The target is the LigA subunit domain-containing protein of an extradiol ring-cleavage dioxygenase (LigAB) from Pseudomonadota: MKSSVGSPLAIHRMIEHLISVPEDRALLKSAPEQLFTRFQVPEEHYPALLNSERDALAAIGVHGNYVVKWLIWTGRPTMPFFALSYYFDRR

The starting binder is a 117-residue nanobody: QLQLVESGGGLVQAGGSMRLSCAASGSLTDYIDGWHRQAPGKQRELVAAIWNEQTVYDDSVKGRFTISRDNTKNTVYLQMNSLKVEDTAVYYCARLDLATPDMDVYWGQGTQVTVSS

Predicted structure:
């Protein structure tokens, strides 16, 4: 079955890279569009990523775990607190 | 693989201070550390969390508790000052692993803190 709500493959590949290569997370603050260009993220998704919009990222189809990582990495000050509370209740 | 061991709990008078420690074994990968507590008959609640140099606190402990981390000892601390009877609980350290897609959480077994009036 082909997906009718696409997984945002480029965004997921970028996030998976950032998981594996923590050094590149510095670009999220200094020059995030260099990462977007490197991973061929469609420009239509730039606002959701740049503004760290949880609902917009979810609507694009970004996996929930990756949305949480993005929000943590992009400096939302309460996200570490939220993430521990959220994942604690899952197990 | 990863193990978390709490220590430092015990009995303390209201207004006193206590420091909890959480020693971790294993990975040096990116993670968020936190302290939870659970009082008898109550829900567990996250008290404080630390990621890199960012810290956040529950409003009930802000200004009284300080979370910190010593990376050379792979140890997380919770300094608790101006303790109140309502701070009585089992305190658990937790670590959320950000280095994998799965968002795994590791828990300690807990340490009792009892604040007497």
């Amino acid at each position: 079955m082909k997906s009718s709500v696409g997984s945002p493959l480029a965004i997921h590949r970028m996030i998976e890279h950032l998981i594996s290569v923590p050094e590149d997370r510095a670009l999220l603050k200094s020059a995030p569009e260099q990462l977007f260009t490197r991973f061929q993220v469609p420009e239509e998704h730039y606002p959701a990523l740049l503004n760290s919009e949880r609902d917009a990222l979810a609507a694009i189809g970004v996996h929930g775990n990756y949305v949480v990582k993005w929000l943590i990495w992009t400096g939302r000050p309460t996200m570490p607190f939220f993430a521990l509370s959220y994942y604690f209740d899952r197990r | 693989q990863l193990q978390l061991v709490e220590s430092g709990g015990g009995l303390v008078q209201a207004g006193g201070s206590m420091r909890l420690s959480c020693a971790a074994s294993g990975s040096l990968t990116d993670y968020i550390d936190g302290w939870h507590r659970q009082a008898p008959g109550k829900q567990r609640e996250l008290v404080a969390a630390i990621w890199n140099e960012q810290t956040v606190y529950d409003d009930s402990v802000k200004g009284r508790f300080t979370i910190s981390r010593d990376n050379t000892k792979n140890t997380v601390y919770l300094q608790m000052n101006s303790l109140k009877v309502e701070d009585t609980a089992v305190y658990y350290c937790a670590r959320l692993d950000l280095a994998t897609p799965d968002m795994d959480v590791y828990w300690g077994q807990g340490t009792q803190v009892t604040v007497s009036s």

The site is mostly helical and lies mainly between target Asn65 and Arg91, with target Ile19 and Arg25 alongside. The nanobody meets it with its three binding loops (CDR1, CDR2 and CDR3) and part of its framework. Residues are numbered sequentially along each chain, not by an antibody scheme. All structures here are models, and every effect on binding is predicted from them rather than measured.

The first candidate makes the edit Trp51→Leu in CDR2, where the tryptophan rests against target Ile72, Trp73 and Pro80. Computed binding goes down relative to the start, which remains the current lead. No reliable pose emerges, so there are no new contacts to inspect, but leucine probably cannot cover the nonpolar surface that a broad indole ring spans.

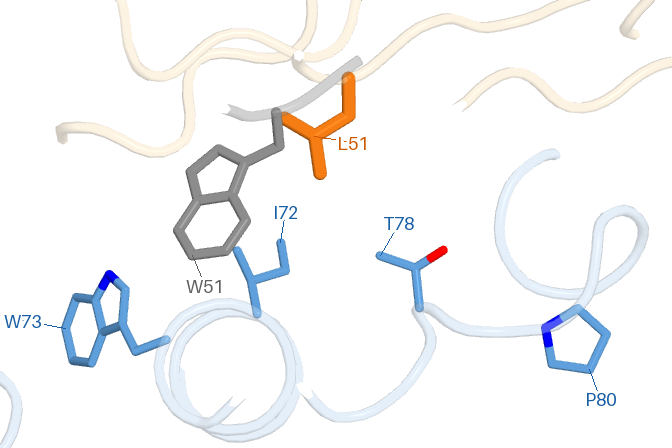
Trp51→Leu beside target Ile72, Trp73, Thr78 and Pro80, with the old side chain gray, the new one orange and target residues blue. Throughout, dashed lines are the polar contacts of just the one model drawn; the text goes by what most predictions agree on, which may be fewer bonds.

In CDR1, Asp33→Ile replaces an acidic residue that only grazes target Leu84. This lowers computed binding and leaves the nanobody's placement uncertain. A nearby leucine might seem to invite a hydrophobic partner, but the aspartate may matter more for the shape of its own loop.

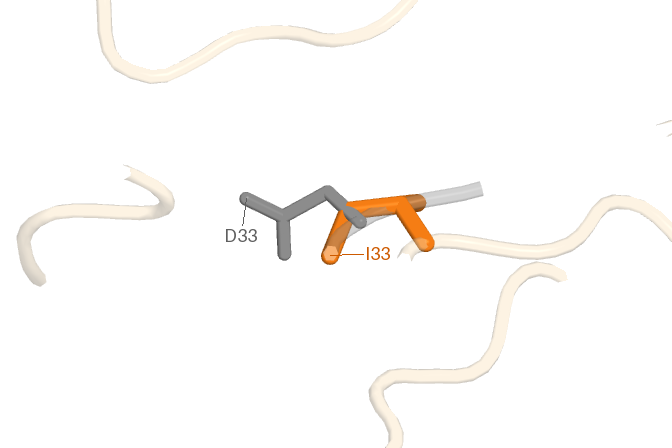
Asp33→Ile, with no target residue near enough to be drawn.

Met103→Phe puts an aromatic ring in CDR3, where methionine nestles among target Asn65, Val68, Lys69 and Tyr87. Computed binding goes down sharply, and the complex cannot be modelled with confidence. Both side chains are nonpolar, so shape is the likely issue: methionine can bend to fit a space that a rigid ring cannot enter.

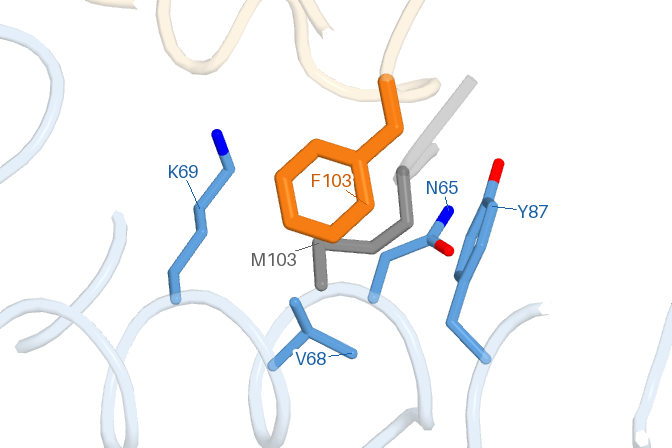
Met103→Phe among target Asn65, Val68, Lys69 and Tyr87.

The next candidate pairs Leu98→Gln with Thr100→Ser. Both original CDR3 residues make backbone hydrogen bonds to target Lys69, and the leucine also leans on target Ile72. The result is a large fall in computed binding, with no dependable pose. Each edit removes nonpolar surface and could loosen the loop, though this pair cannot show how the cost is shared.

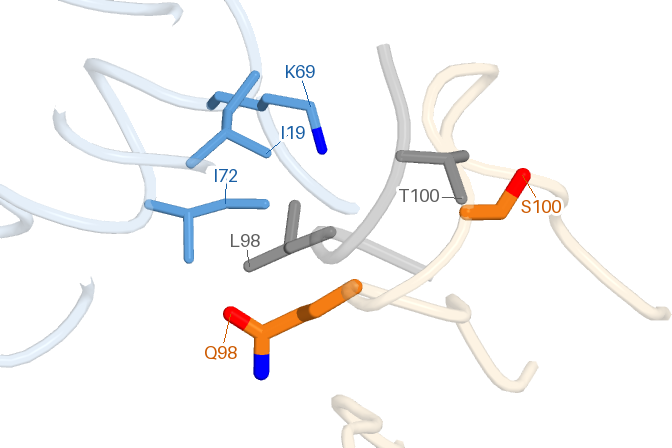
Leu98→Gln and Thr100→Ser near target Ile19, Lys69 and Ile72.

Met103→Lys swaps the methionine lying against target Asn65, Val68, Lys69 and Tyr87 for another flexible chain, this one positively charged. Computed binding goes down. The nanobody shifts, and its new lysine lies against target His63 and Tyr66 instead. Binder Gln54, Leu96 and Leu98 pick up contacts, but the salt bridge from binder Asp30 to target Arg25 is lost, as is the packing of binder Ile32 and Arg44 against target Pro80 and Phe88, respectively. A charge is probably unwelcome in a partly nonpolar recess beside target Lys69.

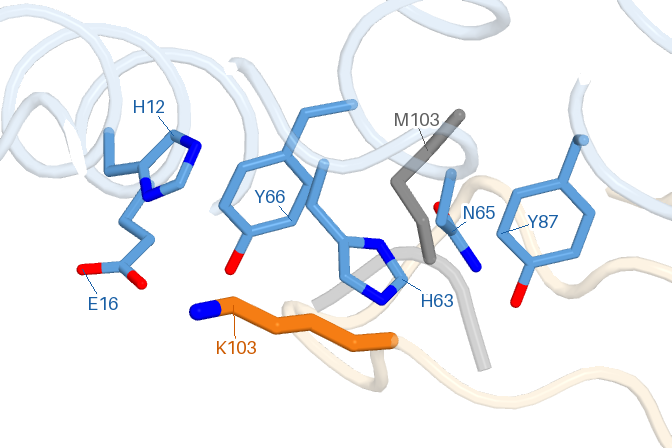
Met103→Lys, with the old binder laid onto the new pose, near target His63, Asn65, Tyr66 and Tyr87.

Gln54→Val alters a CDR2 residue that skims target Gly75, Arg76, Pro77 and Pro80. Computed binding goes up, and this candidate becomes the current lead. The valine settles against target Pro77. A compact hydrocarbon plausibly suits the proline ring better than a mobile, polar amide does.

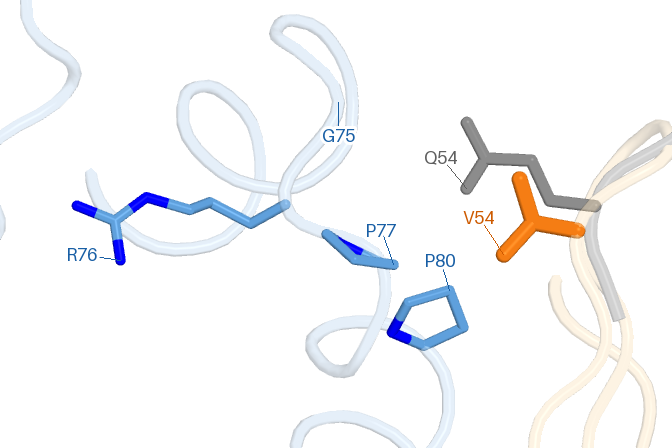
Gln54→Val beside target Gly75, Arg76, Pro77 and Pro80.

With Val54 carried forward, Ile32→Val is combined with Trp51→Leu. The CDR1 isoleucine touches target Ile72, Pro80 and Leu84, overlapping the tryptophan's patch of target Ile72, Trp73 and Pro80. Computed binding drops steeply, and no trustworthy arrangement is found. Shrinking both side chains likely leaves that patch underfilled, although the valine's own effect is not isolated.

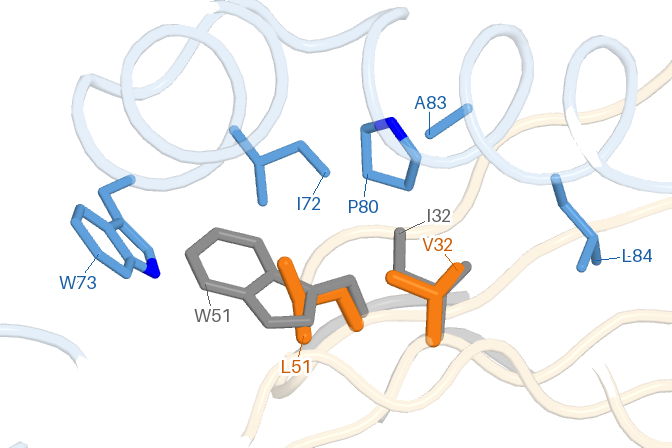
Ile32→Val and Trp51→Leu with target Ile72, Trp73, Pro80, Ala83 and Leu84.

Met103→Trp brings the largest side chain to the space bounded by target Asn65, Val68, Lys69 and Tyr87. Computed binding goes far down. As with phenylalanine, the pose is unresolved, which strengthens the inference that this space takes a slim, pliable chain more readily than a ring.

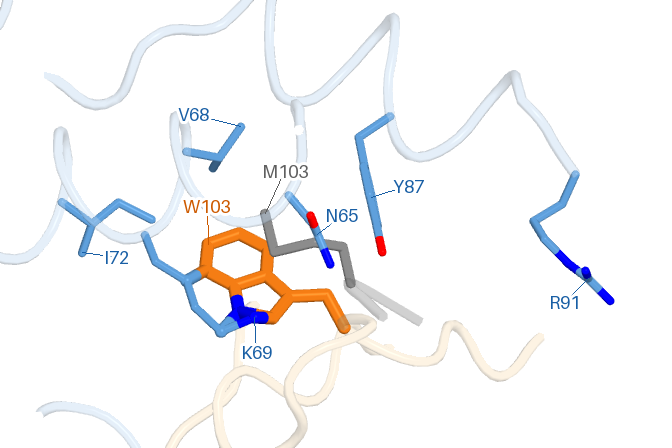
Met103→Trp among target Asn65, Val68, Lys69, Ile72, Tyr87 and Arg91.

Two CDR3 edits come together in Ala99→Gly and Asp102→Phe. The alanine lightly brushes target Ile19 and Lys69, and the aspartate just reaches target Asn65. Computed binding rises, so both edits join the current lead. Contact remains faint, from Gly99 to target Ile19 and from Phe102 to target Asn65 and Lys69. Binder Ile32 even loses its packing with target Ile72, and binder Pro101 its backbone hydrogen bond to target Asn65. The contacts do not explain the gain, and neither edit can be credited alone.

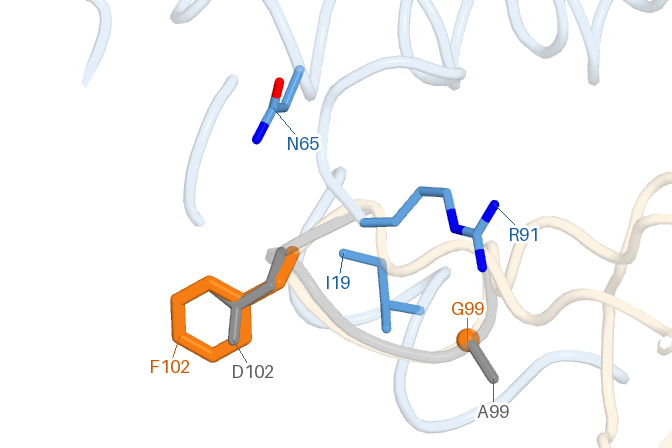
Ala99→Gly and Asp102→Phe with target Ile19, Asn65 and Arg91.

Tyr57→Met changes a CDR2 residue at the fringe of target Phe81. Computed binding goes up, and Met57 is kept in the current lead. The methionine is likewise only in glancing contact, but binder Ala94 and Val105 now meet target Phe88. The benefit may be indirect, arising from a small change in how the nanobody sits.

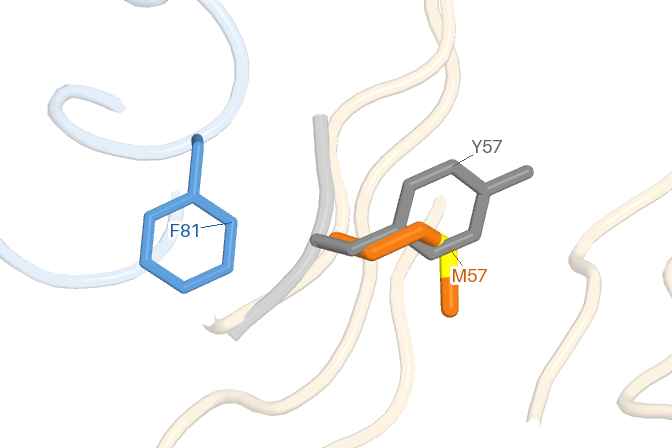
Tyr57→Met next to target Phe81.

Phe102→Asp with Met103→Asn makes CDR3 more polar. The phenylalanine hardly engages target Asn65 and Lys69, while the methionine sits against both, plus target Val68 and Tyr87. Computed binding declines. Yet Asp102 makes a backbone hydrogen bond to target Asn65, Asn103 hydrogen-bonds to that residue's backbone and to target Lys69 and Tyr87, and binder Ile32 regains target Ile72. Position 103 does give up its packing against target Val68 and Lys69. Polar groups must shed water to bond, so the new bonds may not repay the lost packing, though either edit could be responsible.

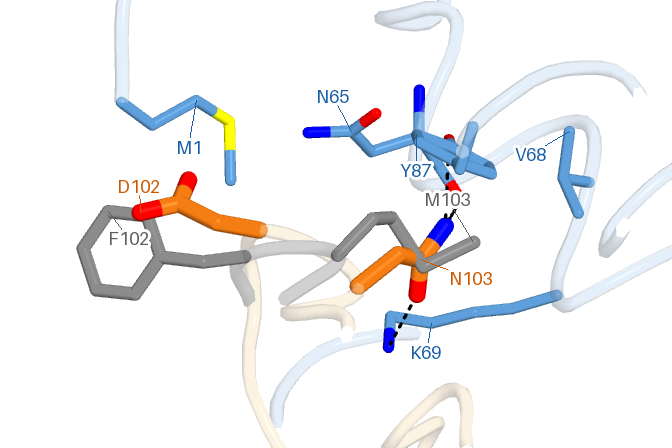
Phe102→Asp and Met103→Asn near target Asn65, Val68, Lys69 and Tyr87.

Asp58→Phe places an aromatic ring where a CDR2 aspartate lies against target Phe81. Computed binding falls a long way. The new ring touches the same target residue, so the contacts offer no clear cause. Putting one aromatic side chain beside another does not guarantee a better fit.

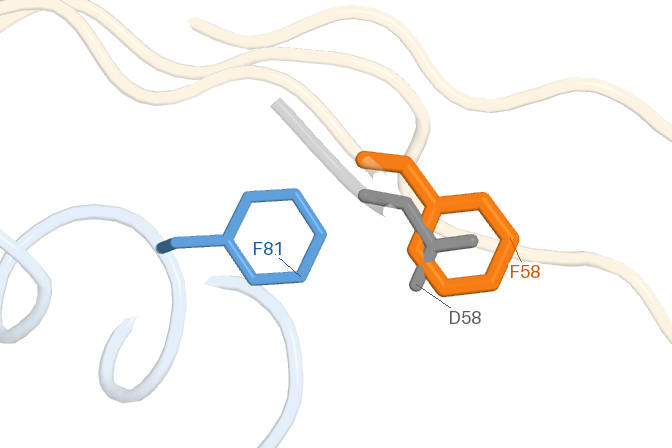
Asp58→Phe beside target Phe81.

Trp51→Leu is now made alone in the current lead, whose tryptophan still covers target Ile72, Trp73 and Pro80. Computed binding goes down heavily. This time there is a pose to read: leucine holds only target Pro80, and binder Arg44 parts from target Phe88. That supports the idea that the patch needs the breadth of the indole ring.

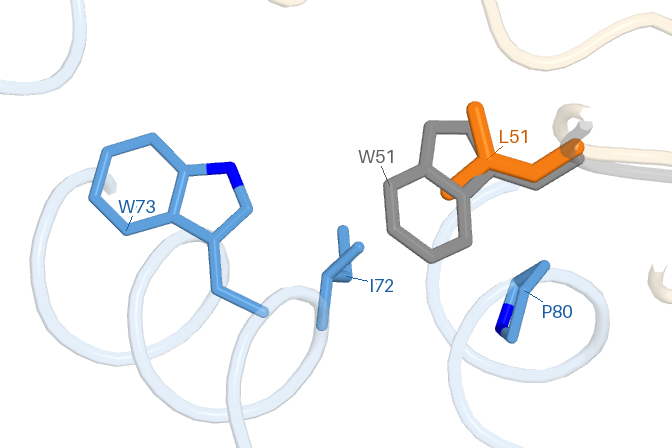
Trp51→Leu facing target Ile72, Trp73 and Pro80.

Another candidate joins Val56→Phe to Phe102→Asp. The CDR2 valine contacts target Phe81, and the CDR3 phenylalanine sits at the margin of target Asn65 and Lys69. The pair sends computed binding down. Phe56 reaches target Thr78 as well as Phe81, and Asp102 grazes target Asn65, but binder Leu46 and Leu96 lose target Ser85 and Leu84, respectively. The added bulk may disturb neighboring packing, although the edit at 102 could also contribute.

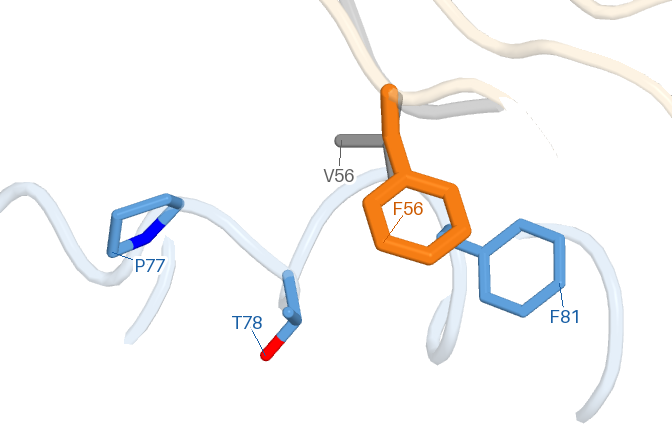
Val56→Phe near target Pro77, Thr78 and Phe81.

Leu96→His edits a CDR3 residue seated on target Ala83, Leu84 and Tyr87. A large drop in computed binding follows. Histidine retains only target Leu84, and contacts shuffle elsewhere: binder Ile32 trades target Pro80 for Ile72, binder Val56 gains target Thr78, and binder Arg44 and Leu46 lose target Phe88 and Ser85, respectively. A flat, polar ring probably matches this hydrophobic helix face less well than leucine.

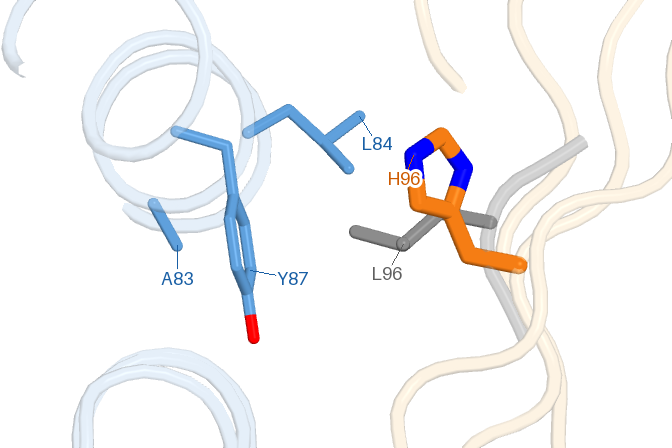
Leu96→His against target Ala83, Leu84 and Tyr87.

Asp33→Phe tries a large ring at the CDR1 position that scarcely reaches target Leu84. Computed binding goes down sharply. The ring's own contact stays marginal. Binder Phe102 gains a backbone hydrogen bond to target Lys69 as binder Leu98 loses its own, and binder Val105 gains target Leu84 while binder Leu96 loses target Leu84 and Tyr87. Together with the isoleucine result, this suggests that hydrophobic replacements here unsettle the nearby loops.

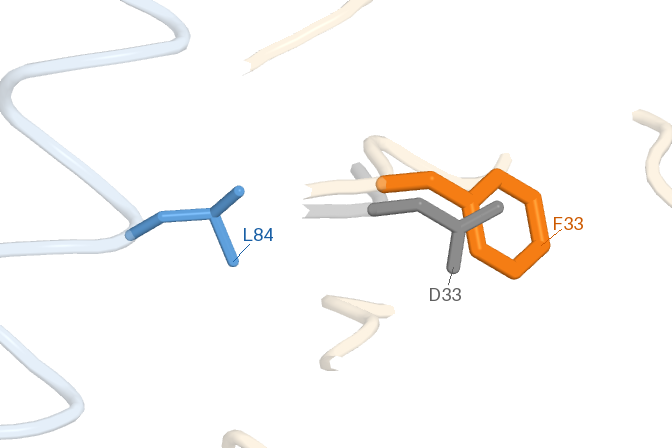
Asp33→Phe near target Leu84.

Ile32→Met and Gly99→Leu lengthen residues in CDR1 and CDR3. In the current lead, the isoleucine rests on target Pro80 and Leu84, while the glycine makes only passing contact with target Ile19 and Lys69. Computed binding plunges, and the model gives no convincing placement. Methionine may fit less snugly, or leucine may crowd the loop; the two effects cannot be separated here.

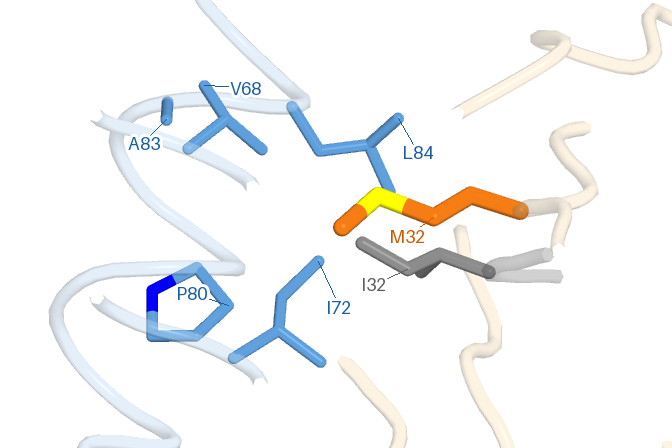
Ile32→Met among target Val68, Ile72, Pro80, Ala83 and Leu84.

Thr100→Glu adds a negative charge at a CDR3 position with a backbone hydrogen bond to target Lys69. Computed binding ends up far lower. The bond persists, but no salt bridge to the lysine appears, and binder Ala94 loses target Phe88. These modest changes leave the size of the loss unexplained, though threonine's branched side chain may help shape the loop.

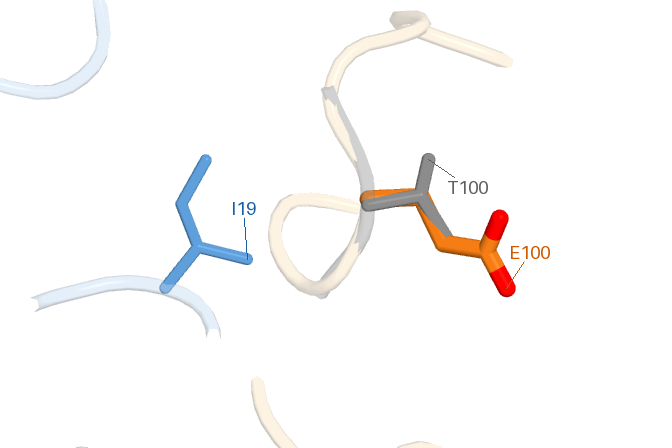
Thr100→Glu beside target Ile19.

Thr100→Ser keeps the hydroxyl and removes only a methyl group from the same residue bonded to target Lys69. Computed binding goes down by a wide margin. The backbone bond survives and binder Ala49 gains target Pro80, so the contacts do not account for the result. Serine and glutamate both lack threonine's branch next to the backbone, which is consistent with a role in steadying CDR3.

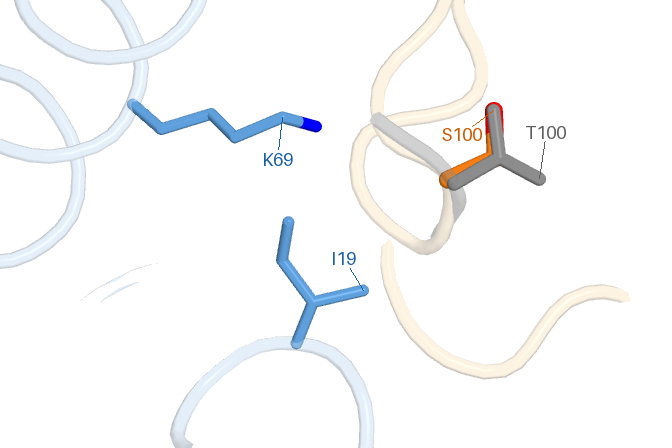
Thr100→Ser near target Ile19 and Lys69.

The best design overall is the current lead, carrying Gln54→Val, Tyr57→Met, Ala99→Gly and Asp102→Phe. Its computed binding is far above that of the start, and its interface is predicted with confidence.

Its sequence is: QLQLVESGGGLVQAGGSMRLSCAASGSLTDYIDGWHRQAPGKQRELVAAIWNEVTVMDDSVKGRFTISRDNTKNTVYLQMNSLKVEDTAVYYCARLDLGTPFMDVYWGQGTQVTVSS

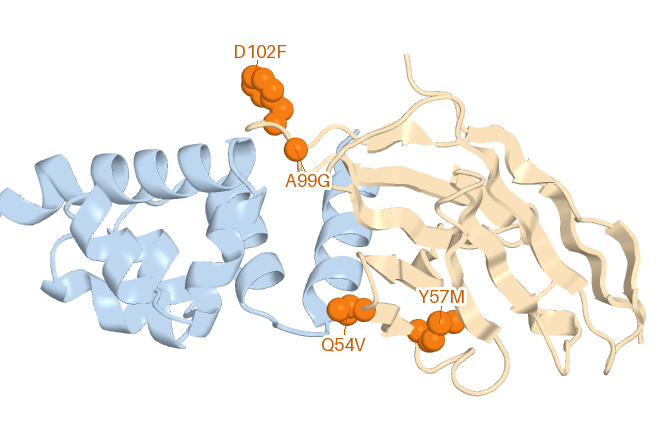
The whole final complex, with the target pale blue, the binder pale orange and side chains that differ from the start as orange spheres.

Against this target, the predictions favor a closely fitted, largely nonpolar surface. They prefer a broad aromatic at binder position 51 over target Ile72, Trp73 and Pro80, leucine at 96 on target Ala83, Leu84 and Tyr87, and flexible, uncharged methionine at 103 among target Asn65, Val68, Lys69 and Tyr87. Around these, binder Ile32 covers target Pro80 and Leu84, while framework and neighboring loop residues surround target Phe81 and Phe88. The modelled polar links are the salt bridge from binder Asp30 to target Arg25 and the backbone hydrogen bonds from binder Leu98 and Thr100 to target Lys69.

At the binder's rim, the predictions favor Val54, Met57, and Gly99 together with Phe102, all at positions that begin with little contact. Light contact does not make a position free to change, however, as binder Asp33 shows. It is best left in place, along with binder Asp58 and Thr100. The predictions also argue against shrinking the ring at 51, placing a polar ring at 96, or putting a ring or a positive charge at 103, and they give no support to trading existing nonpolar packing for extra hydrogen bonds.